Client: The target is human SH3 domain-binding glutamic acid-rich-like protein 3: SGLRVYSTSVTGSREIKSQQSEVTRILDGKRIQYQLVDISQDNALRDEMRALAGNPKATPPQIVNGDQYCGDYELFVEAVEQNTLQEFLKLA

The starting antibody Fv is: VH: QVQLVQSGAEVKKPGASVKVSCKASGYNFKKSQIHWVRQAPGQGLEWVGWIRPRRGKTFYAQKFRGRVTMTRDTSISTAYMELSRLRSDDTAVYYCARSYLFLLPDLIDFDPWGRGTLVTVSS VL: QAVLTQPPSVSGAPGQRVTISCTGSSSNIGAGNYVHWYQQLPGTAPKLLIYEDNERPSGVPDRFSGSKSGTSASLAITGLQAEDEADYYCQSADYSLNTVVFGGGTQLTVL

Here is the predicted structure of the unmutated complex.
């Protein structure tokens, strides 16, 4: 699949750092494969993330599958709670 | 600046109910959790439960289930904790505290805390 | 009824190093769960001191540090100062209780 989690390895935000960690811990625990994309590597990656999210102020984590935007952290949490994670991640 | 402002001290008789408020400012109220933690005089901290303001989902510690109700009003960024059928051993300072929204409970930490609301239950 | 065990009190002289232990079980700290620490000065609300075992929030001096090993965590305070006199609480999560858990608290006295 084309599932990607946009993240940053360089952040002063406790919230972002912990949210990214939670997303990966949950995906790993459910054995869902994904690519981690570190936007601190390149401003182009940040711009890519924001373009896919349709939000010029978007911050990690952001979740996409191929060219389709899945959602931000809040929508991820909601999908896990409602047991709709497969649909949220756009997995067939 | 992130702040949690709590309602004033309450004196109640056994069998009554109390409702404590916690007004949040300086952050996105809907993107977080509000926890309630109490501290009896000279005692340690005891977790009561949490509310997620966005949809009003709650989770209560077993000890308080059936007696506690947590609600919120997102239009004024305020969370509430109501404790019913009060007993003298419910006398405590009741704190609200913010956590970021997490599914995994070991990621939950409390920052900031309100100043606390003293609830005294006596005859 | 504290799930995590802390010594009721510790003491130290100004300038010295003290440690405060927080002992849990396989269902909480021993499961690899994060430990957070709070400082409660007399008459005030608790304040986050250390999060995720060993991280300091902005504004907390580096003489406060945390560590974790096995079923126990530890808060270390170096260069002890009079204003460090307070109660200290550890906090984690318990997998079997599916809830937040606190230690019983430790009263630090600076002699």
């Amino acid at each position: 699949s084309g599932l990607r989690v946009y993240s940053t390895s360089v952040t002063g935000s406790r919230e972002i750092k912990s949210q990214q960690s939670e997303v990966t811990r949950i995906l790993d625990g459910k054995r869902i494969q994904y690519q981690l994309v570190d936007i601190s590597q390149d401003n182009a990656l940040r711009d890519e993330m924001r373009a896919l999210a349709g939000n010029p102020k978007a911050t990690p984590p952001q979740i996409v599958n191929g060219d389709q935007y899945c959602g931000d952290y809040e929508l991820f949490v909601e999908a896990v709670e409602q047991n709709t994670l497969q649909e949220f991640l756009k997995l067939a | 600046q992130v702040q949690l402002v709590q309602s004033g001290a309450e004196v109640k008789k056994p069998g009554a109910s109390v409702k404590v408020s916690c007004k949040a400012s300086g952050y996105n109220f809907k993107k977080s959790q509000i926890h309630w933690v109490r501290q009896a005089p000279g005692q340690g901290l005891e977790w009561v439960g949490w509310i997620r303001p966005r949809r009003g989902k709650t989770f209560y510690a077993q000890k308080f289930r059936g007696r506690v109700t947590m609600t919120r009003d997102t239009s004024i960024s305020t969370a509430y904790m109501e404790l019913s059928r009060l007993r003298s051993d419910d006398t405590a300072v009741y704190y609200c505290a913010r956590s970021y929204l997490f599914l995994l409970p070991d990621l939950i930490d409390f920052d900031p805390w309100g100043r606390g609301t003293l609830v005294t239950v006596s005859s | 009824q504290a799930v995590l065990t802390q010594p009721p009190s510790v003491s130290g002289a100004p300038g010295q190093r003290v440690t405060i232990s927080c002992t849990g079980s396989s269902s909480n700290i021993g499961a690899g769960n994060y430990v957070h620490w709070y400082q409660q000065l007399p008459g005030t609300a608790p304040k986050l001191l250390i999060y995720e075992d060993n991280e300091r929030p902005s504004g907390v001096p580096d003489r406060f540090s945390g560590s974790k090993s096995g079923t126990s965590a530890s808060l270390a305070i170096t260069g002890l100062q009079a204003e460090d006199e307070a109660d200290y609480y550890c906090q984690s999560a318990d997998y079997s209780l599916n809830t937040v858990v606190f230690g019983g608290g430790t009263q630090l006295t600076v002699l």

Consultant: All the structures and binding effects we discuss come from computation, and none has been measured.

Client: Numbering each chain sequentially, with H: and L: for the antibody's heavy and light chains and no prefix for the target, what does H:Leu107 to Gly do?

Consultant: This CDR-H3 leucine rests against Glu22. Predicted binding is about the same without it, so the parent sequence stays. Glycine makes no lasting contact, and contacts elsewhere are both gained and lost. The leucine side chain seems dispensable.

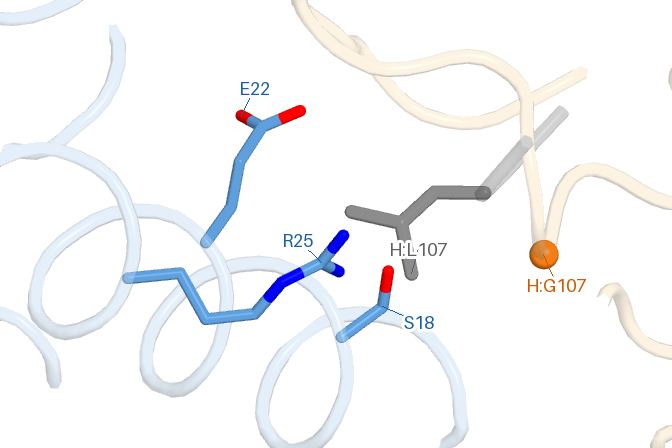
H:Leu107 to Gly near Ser18, Glu22 and Arg25, with the old side chain gray, the new one orange and target residues blue. Dashes in these pictures mark polar contacts in a single prediction; the text follows the consensus of the predictions, so the two can differ.

Client: What about L:Leu97 to Lys?

Consultant: The leucine, in CDR-L3, has no stable contact with the target. The mutant is a better predicted binder and becomes the parent sequence. Lysine has no partner either. Elsewhere, the H:Leu101 backbone gains a hydrogen bond to Gln19 and H:Arg54 loses its salt bridge to Glu78, but the contacts give no clear explanation.

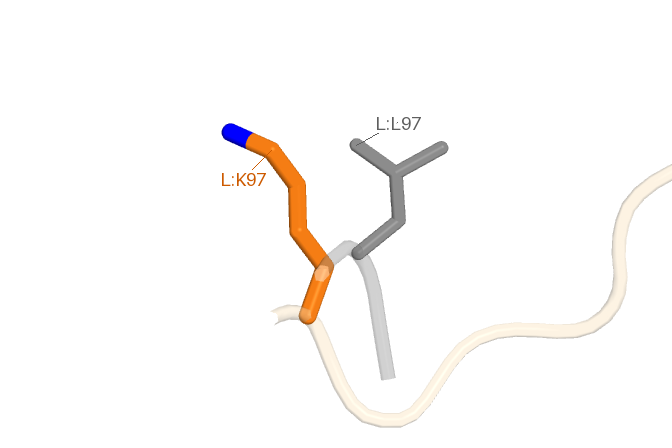
L:Leu97 to Lys, with no target residue near enough to draw.

Client: The next step combines H:Lys30 to Arg, H:Gln33 to Val and H:Phe102 to Leu. How does it fare?

Consultant: The two CDR-H1 residues have no regular partners, while H:Phe102 in CDR-H3 lies against Ser18, Gln19 and Glu22. The combination is computed to be favorable, and all three carry forward. Leucine keeps those contacts, positions 30 and 33 remain unengaged, and H:Leu103 now packs against Glu22. A smaller side chain may let the loop settle against the helix, though no single mutation can be credited.

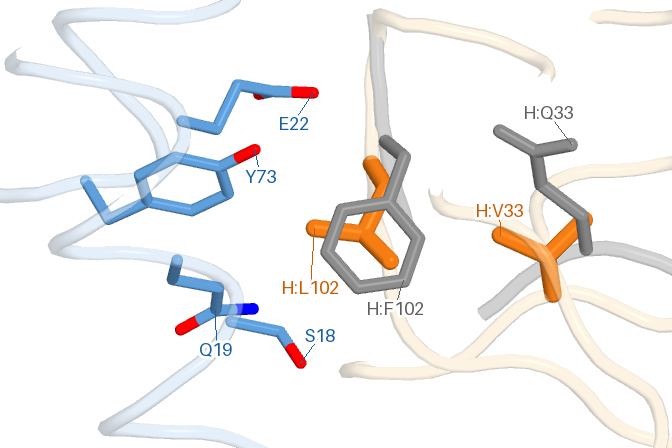
H:Phe102 to Leu and H:Gln33 to Val, with Ser18, Gln19, Glu22 and Tyr73.

Client: And H:Tyr100 to Arg, H:Leu102 to Phe and H:Leu107 to Arg?

Consultant: All are in CDR-H3. The tyrosine lies on Arg14 and Glu15, H:Leu102 on Ser18, Gln19 and Glu22, and H:Leu107 on Glu22. This is a much poorer predicted binder and is dropped. H:Arg100 and H:Phe102 only graze the target. H:Arg107 hydrogen-bonds to Ser18 and Ser21 but sits near the positive Arg25, and H:Leu101 loses its backbone hydrogen bonds. Lost packing and charge repulsion may both contribute.

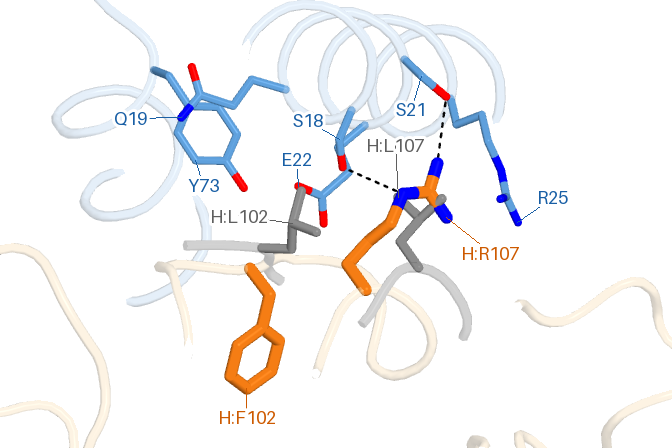
H:Leu107 to Arg and H:Leu102 to Phe, with Ser18, Ser21, Glu22, Arg25 and Tyr73.

Client: What happens with H:Tyr100 to Phe, H:Asp106 to Ser and H:Leu107 to Met?

Consultant: The tyrosine covers Arg14 and Glu15, the aspartate forms a salt bridge with Arg25, and the leucine meets Glu22. The result is computed to be neutral, leaving the parent sequence unchanged. Phenylalanine keeps the ring's contacts, so the hydroxyl looks unnecessary. Serine gives up the salt bridge, perhaps offset by methionine reaching Ser18 and L:Tyr34 hydrogen-bonding to Arg25.

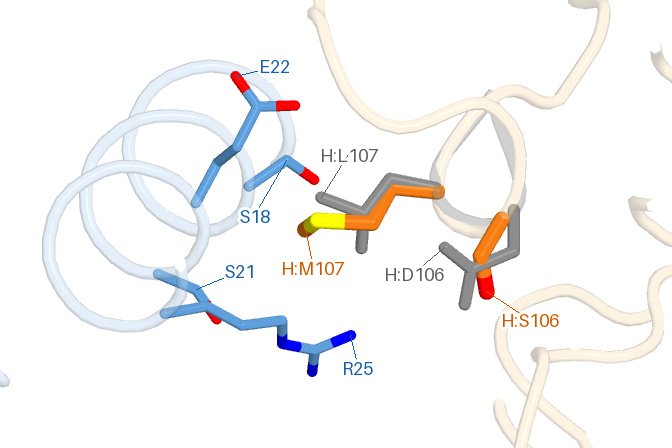
H:Leu107 to Met and H:Asp106 to Ser, with Ser18, Ser21, Glu22 and Arg25.

Client: How about H:Leu101 to Arg alone?

Consultant: This CDR-H3 leucine sits against Tyr73 and Val77, and its backbone hydrogen-bonds to Gln19 and Tyr73. The mutation is computed to be unfavorable and is not kept. Arginine forms a salt bridge with Glu81, but the packing and the Gln19 bond disappear, as does the bridge from H:Lys57 to Glu81. It apparently sacrifices a hydrophobic fit for a charge that already has partners.

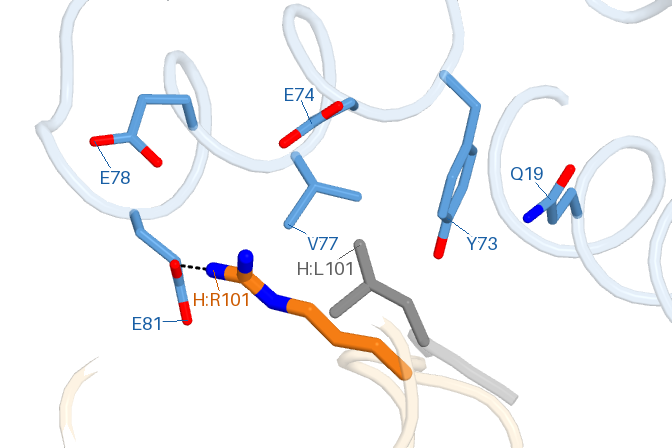
H:Leu101 to Arg, with Gln19, Tyr73, Val77 and Glu81.

Client: What of H:Arg52 to Asp, H:Tyr100 to Asp and H:Leu102 to Met?

Consultant: H:Arg52, in CDR-H2, pairs with Glu81, and the other two lie along the helix from Arg14 to Glu22. The variant is a far poorer predicted binder and is discarded. Its placement is too uncertain to read contacts from. Plausibly, the aspartates are repelled by Glu81 and Glu15, and losing the ring adds to the cost.

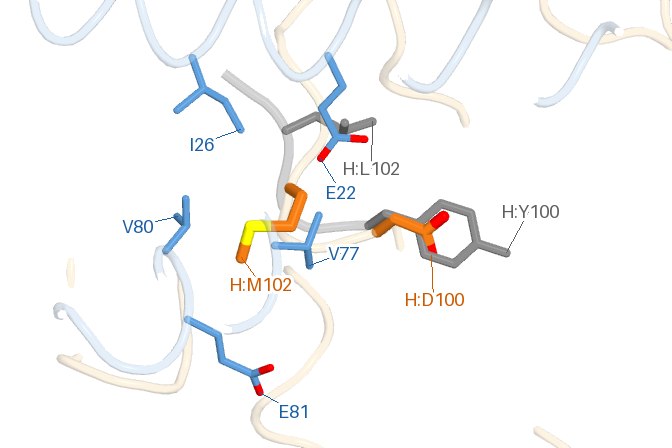
H:Leu102 to Met and H:Tyr100 to Asp, with the old binder overlaid on the new pose near Glu22, Ile26, Val77, Val80 and Glu81.

Client: What does H:Leu107 to His do?

Consultant: It replaces the leucine touching Glu22. The mutant is a poorer predicted binder, so leucine stays. Histidine hydrogen-bonds to Glu22 and Arg25, but Tyr73 switches its backbone partner from H:Leu101 to H:Leu103, and H:Leu102 leaves Gln19. Since glycine is tolerated here, I suspect the new polar bonds pull the loop out of position.

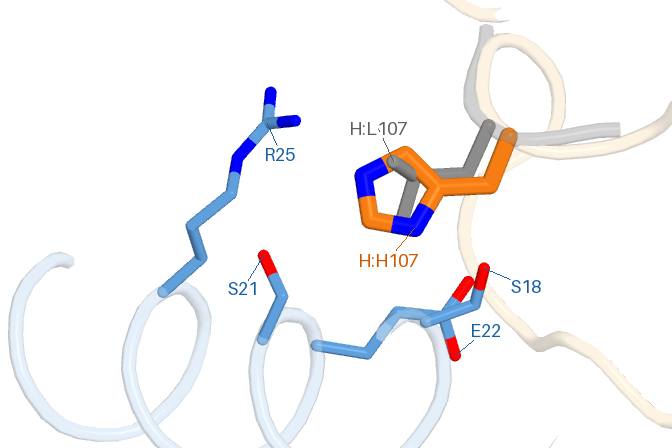
H:Leu107 to His, with Ser18, Ser21, Glu22 and Arg25.

Client: And H:Ser32 to Gln, H:Tyr100 to Phe and L:Thr99 to Ser?

Consultant: Only the tyrosine engages the target, at Arg14 and Glu15. This step is computed to be favorable and gives the new parent sequence. Phenylalanine holds the same contacts, H:Gln32 in CDR-H1 brushes Glu15, and L:Ser99 in CDR-L3 has no partner. Such small differences do not reveal where the gain comes from.

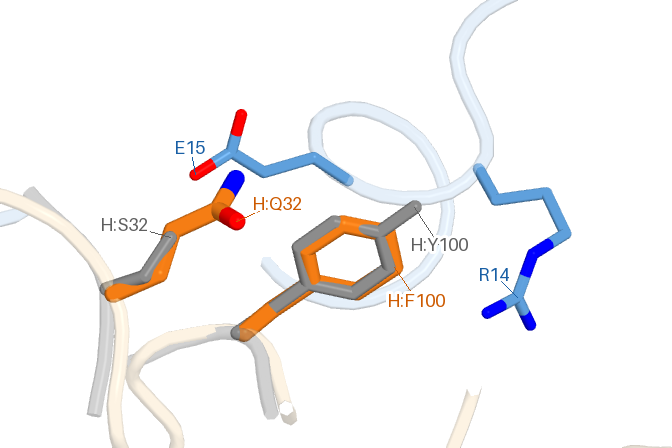
H:Tyr100 to Phe and H:Ser32 to Gln, with Arg14 and Glu15.

Client: How does L:Glu52 to Trp compare?

Consultant: This CDR-L2 glutamate hydrogen-bonds to Ser18. The mutant is about as good a predicted binder, and glutamate is retained. Tryptophan spreads over Lys17, Ser18 and Ser21, so added packing may repay the lost bond.

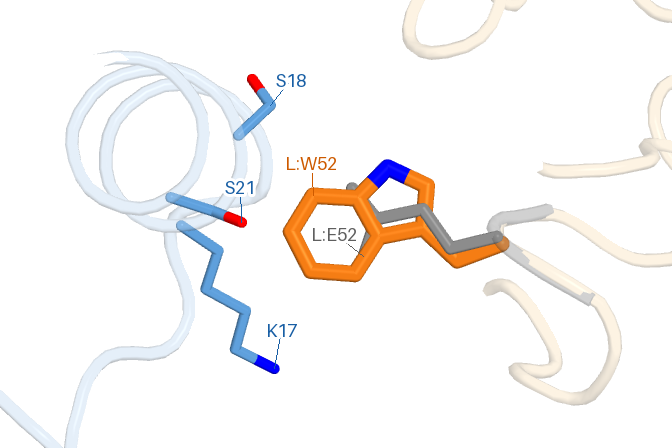
L:Glu52 to Trp, with Lys17, Ser18 and Ser21.

Client: What about H:Gln32 to Ser, H:Leu107 to Ser and L:Tyr95 to Ile?

Consultant: The glutamine skims Glu15, the leucine meets Glu22, and L:Tyr95 in CDR-L3 hydrogen-bonds to Arg25. Together the mutations are computed to be unfavorable and are left behind. Of the new residues only H:Ser107 engages, hydrogen-bonding to Glu22 and Arg25. Tyr73 switches partners as it does with histidine, which suggests a similar loop shift, though the other mutations may contribute.

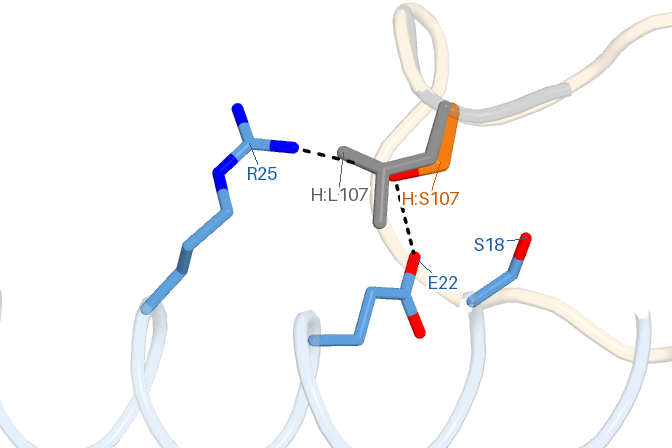
H:Leu107 to Ser, with Ser18, Glu22 and Arg25.

Client: And H:Gln32 to Ser with L:Tyr95 to Asp and L:Ser99 to Ala?

Consultant: The first two again involve Glu15 and Arg25, while L:Ser99 has no partner. Predicted binding hardly moves, and the parent sequence stands. None of the replacements holds a contact, while H:Arg54 regains its bridge to Glu78. The tyrosine's hydrogen bond looks expendable, which points tentatively to H:Ser107 as the previous step's problem.

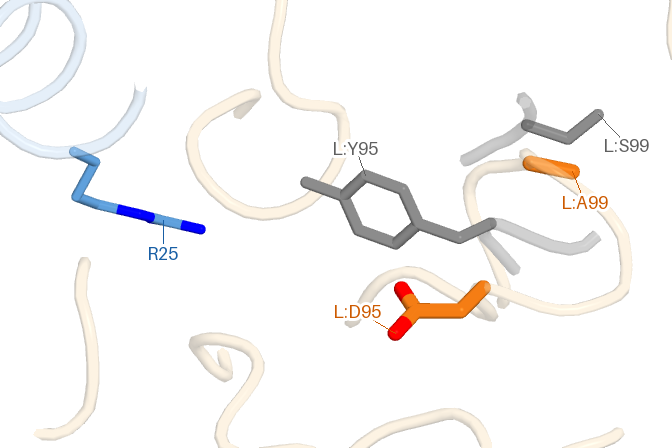
L:Tyr95 to Asp and L:Ser99 to Ala, with Arg25.

Client: What comes of H:Phe100 to Pro, H:Leu107 to Met and L:Tyr95 to Asp?

Consultant: The phenylalanine rests on Arg14 and Glu15, the leucine on Glu22, and the tyrosine bonds to Arg25. This is a much poorer predicted binder and is set aside. Methionine reaches Ser18, Glu22 and Arg25, but proline and aspartate find no partners, and H:Leu101 loses its packing on Tyr73 and Val77. Proline is the likely cause, since the other two appear in neutral combinations. It removes the aromatic ring and constrains the backbone.

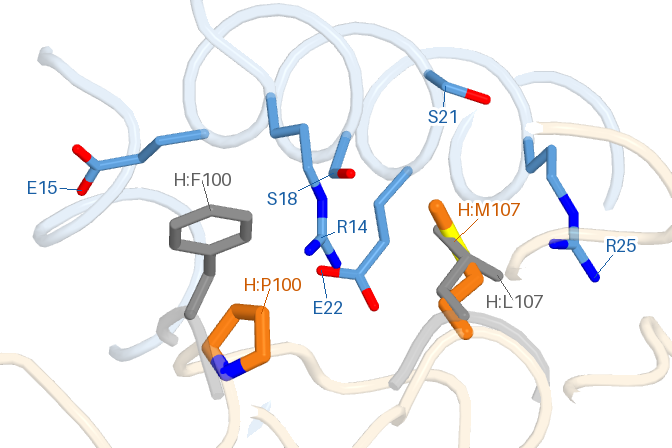
H:Leu107 to Met and H:Phe100 to Pro, with Arg14, Glu15, Ser18, Glu22 and Arg25.

Client: How about H:Lys57 to Asp, H:Leu104 to Trp and L:Glu52 to Ser?

Consultant: H:Lys57 in CDR-H2 pairs with Glu81, and L:Glu52 bonds to Ser18. H:Leu104 in CDR-H3 nestles against Glu22, Arg25 and Ile26, with a backbone hydrogen bond to Glu22. The set is computed to be strongly unfavorable and is rejected. No reliable binding arrangement emerges. Tryptophan may be too bulky and aspartate may repel Glu81, but their effects cannot be separated.

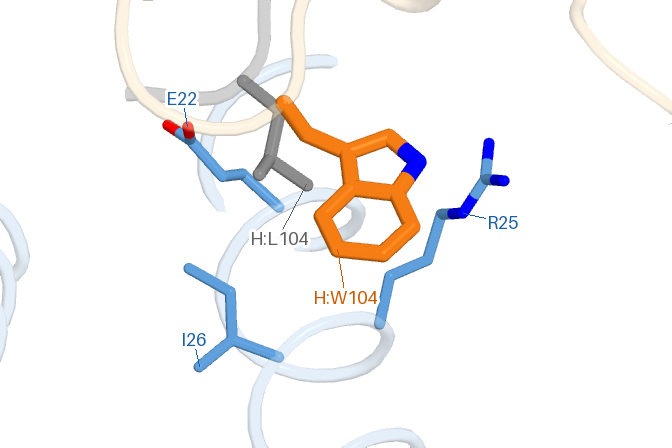
H:Leu104 to Trp, with Glu22, Arg25 and Ile26.

Client: And H:Leu103 to Gly, H:Asp109 to Glu and L:Tyr51 to Glu?

Consultant: H:Leu103 sits among Glu22, Ile26, Val77, Val80 and Glu81, its backbone bonded to Glu22. H:Asp109, also in CDR-H3, forms a salt bridge with Arg14, which the framework residue L:Tyr51 touches too. The variant is a far poorer predicted binder and is not adopted. Again the pose is unresolved. Glycine would empty a hydrophobic hollow between helices, and the other mutations may unsettle Arg14.

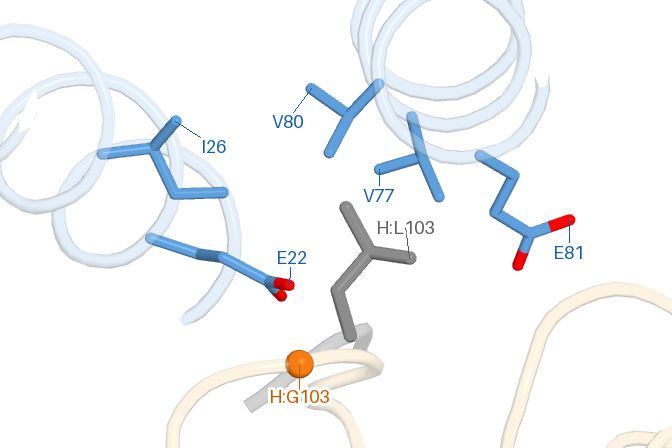
H:Leu103 to Gly, with Glu22, Ile26, Val77, Val80 and Glu81.

Client: What does H:Phe100 to Arg do by itself?

Consultant: The ring lies against Arg14 and Glu15. Replacing it is computed to be highly unfavorable, so phenylalanine remains. Arginine hydrogen-bonds to Ser18 and the Arg14 backbone, but brings its positive charge close to that of Arg14. H:Leu101 also loses its Gln19 bond and Tyr73 packing. The new bonds apparently cannot make up for repulsion and the missing ring.

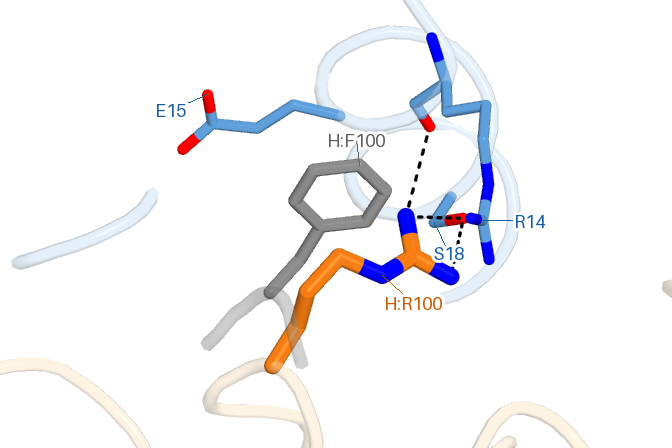
H:Phe100 to Arg, with Arg14, Glu15 and Ser18.

Client: What about H:Gln32 to Lys, H:Arg54 to Asn and H:Leu102 to His?

Consultant: The glutamine grazes Glu15, H:Arg54 in CDR-H2 now pairs with Glu74, and the leucine covers Ser18, Gln19 and Glu22. The result is a comparable predicted binder, and the parent sequence holds. Lysine bridges to Glu15, while histidine keeps the packing and hydrogen-bonds to Ser18 and Glu22. Asparagine lets go of Glu74, but H:Lys31 takes over. The changes may roughly balance.

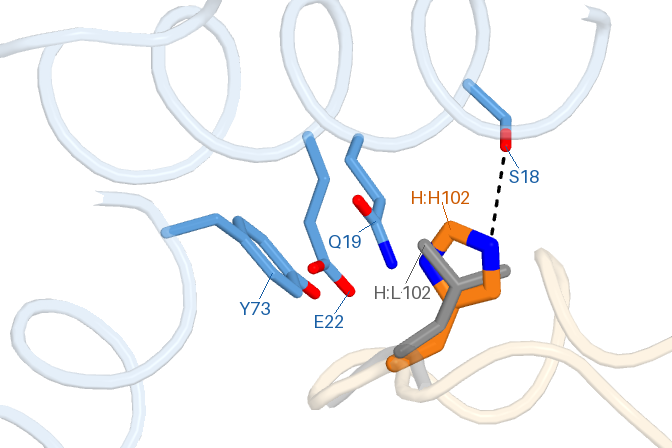
H:Leu102 to His, with Ser18, Gln19, Glu22 and Tyr73.

Client: And H:Phe100 to Pro, H:Asp106 to Gly and H:Leu107 to Met?

Consultant: The ring meets Arg14 and Glu15, the aspartate pairs with Arg25, and the leucine touches Glu22. This step is computed to be strongly unfavorable and is not carried forward. Methionine lies along Ser18, Ser21 and Glu22, but proline and glycine lose contact, and H:Leu101 and H:Leu102 release Gln19. Proline is again the main suspect, though glycine could also loosen the loop.

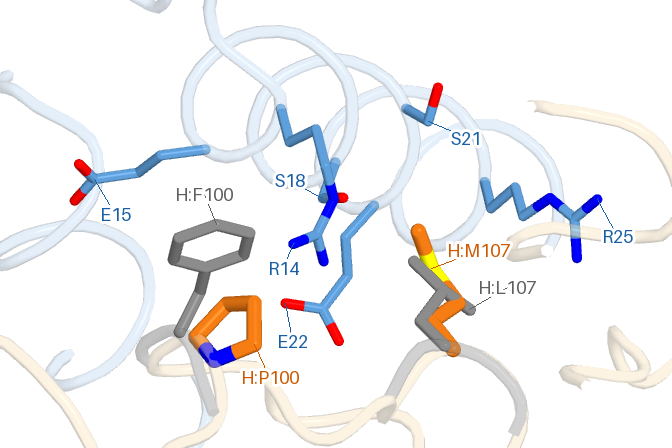
H:Leu107 to Met and H:Phe100 to Pro, with Arg14, Glu15, Ser18, Ser21 and Glu22.

Client: Which design comes out best overall?

Consultant: It carries H:Lys30 to Arg, H:Ser32 to Gln, H:Gln33 to Val, H:Tyr100 to Phe, H:Phe102 to Leu, L:Leu97 to Lys and L:Thr99 to Ser. It is a far better predicted binder than the start, with a confidently modelled interface.

Its sequence is: VH: QVQLVQSGAEVKKPGASVKVSCKASGYNFRKQVIHWVRQAPGQGLEWVGWIRPRRGKTFYAQKFRGRVTMTRDTSISTAYMELSRLRSDDTAVYYCARSFLLLLPDLIDFDPWGRGTLVTVSS VL: QAVLTQPPSVSGAPGQRVTISCTGSSSNIGAGNYVHWYQQLPGTAPKLLIYEDNERPSGVPDRFSGSKSGTSASLAITGLQAEDEADYYCQSADYSKNSVVFGGGTQLTVL

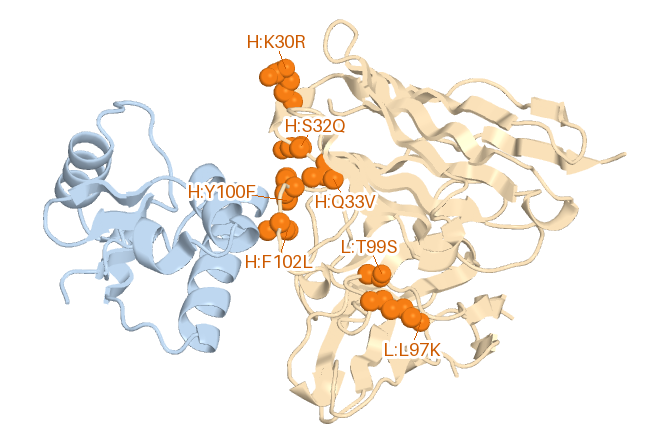
The whole final complex, with the target pale blue, the binder pale orange and side chains that differ from the start as orange spheres.

Client: So what does this target want from a binder?

Consultant: The predictions favor a hydrophobic CDR-H3 laid across the target's helices, with backbone hydrogen bonds to Gln19, Glu22 and Tyr73. The clearest preferences are an aromatic ring at H:100, against Arg14 and Glu15, and leucine over arginine at H:101, against Tyr73 and Val77. H:Leu103 and H:Leu104, near Ile26, look worth keeping, though that evidence comes from combined mutations. Leucine suits H:102, where histidine also seems tolerated.

Around this core, the predictions favor complementary charges: H:Arg52 and H:Lys57 at Glu81, a basic residue near Glu74, and H:Asp109 at Arg14. There appears to be more freedom at H:106, L:52 and L:95, and H:107 accepts leucine, methionine or glycine.

They disfavor arginine at H:100 and histidine at H:107. Combined mutations also warn against proline or aspartate at H:100, serine or arginine at H:107, and acidic residues facing Glu81. An extra hydrogen bond or salt bridge is not expected to help binding when it displaces the loop's packing.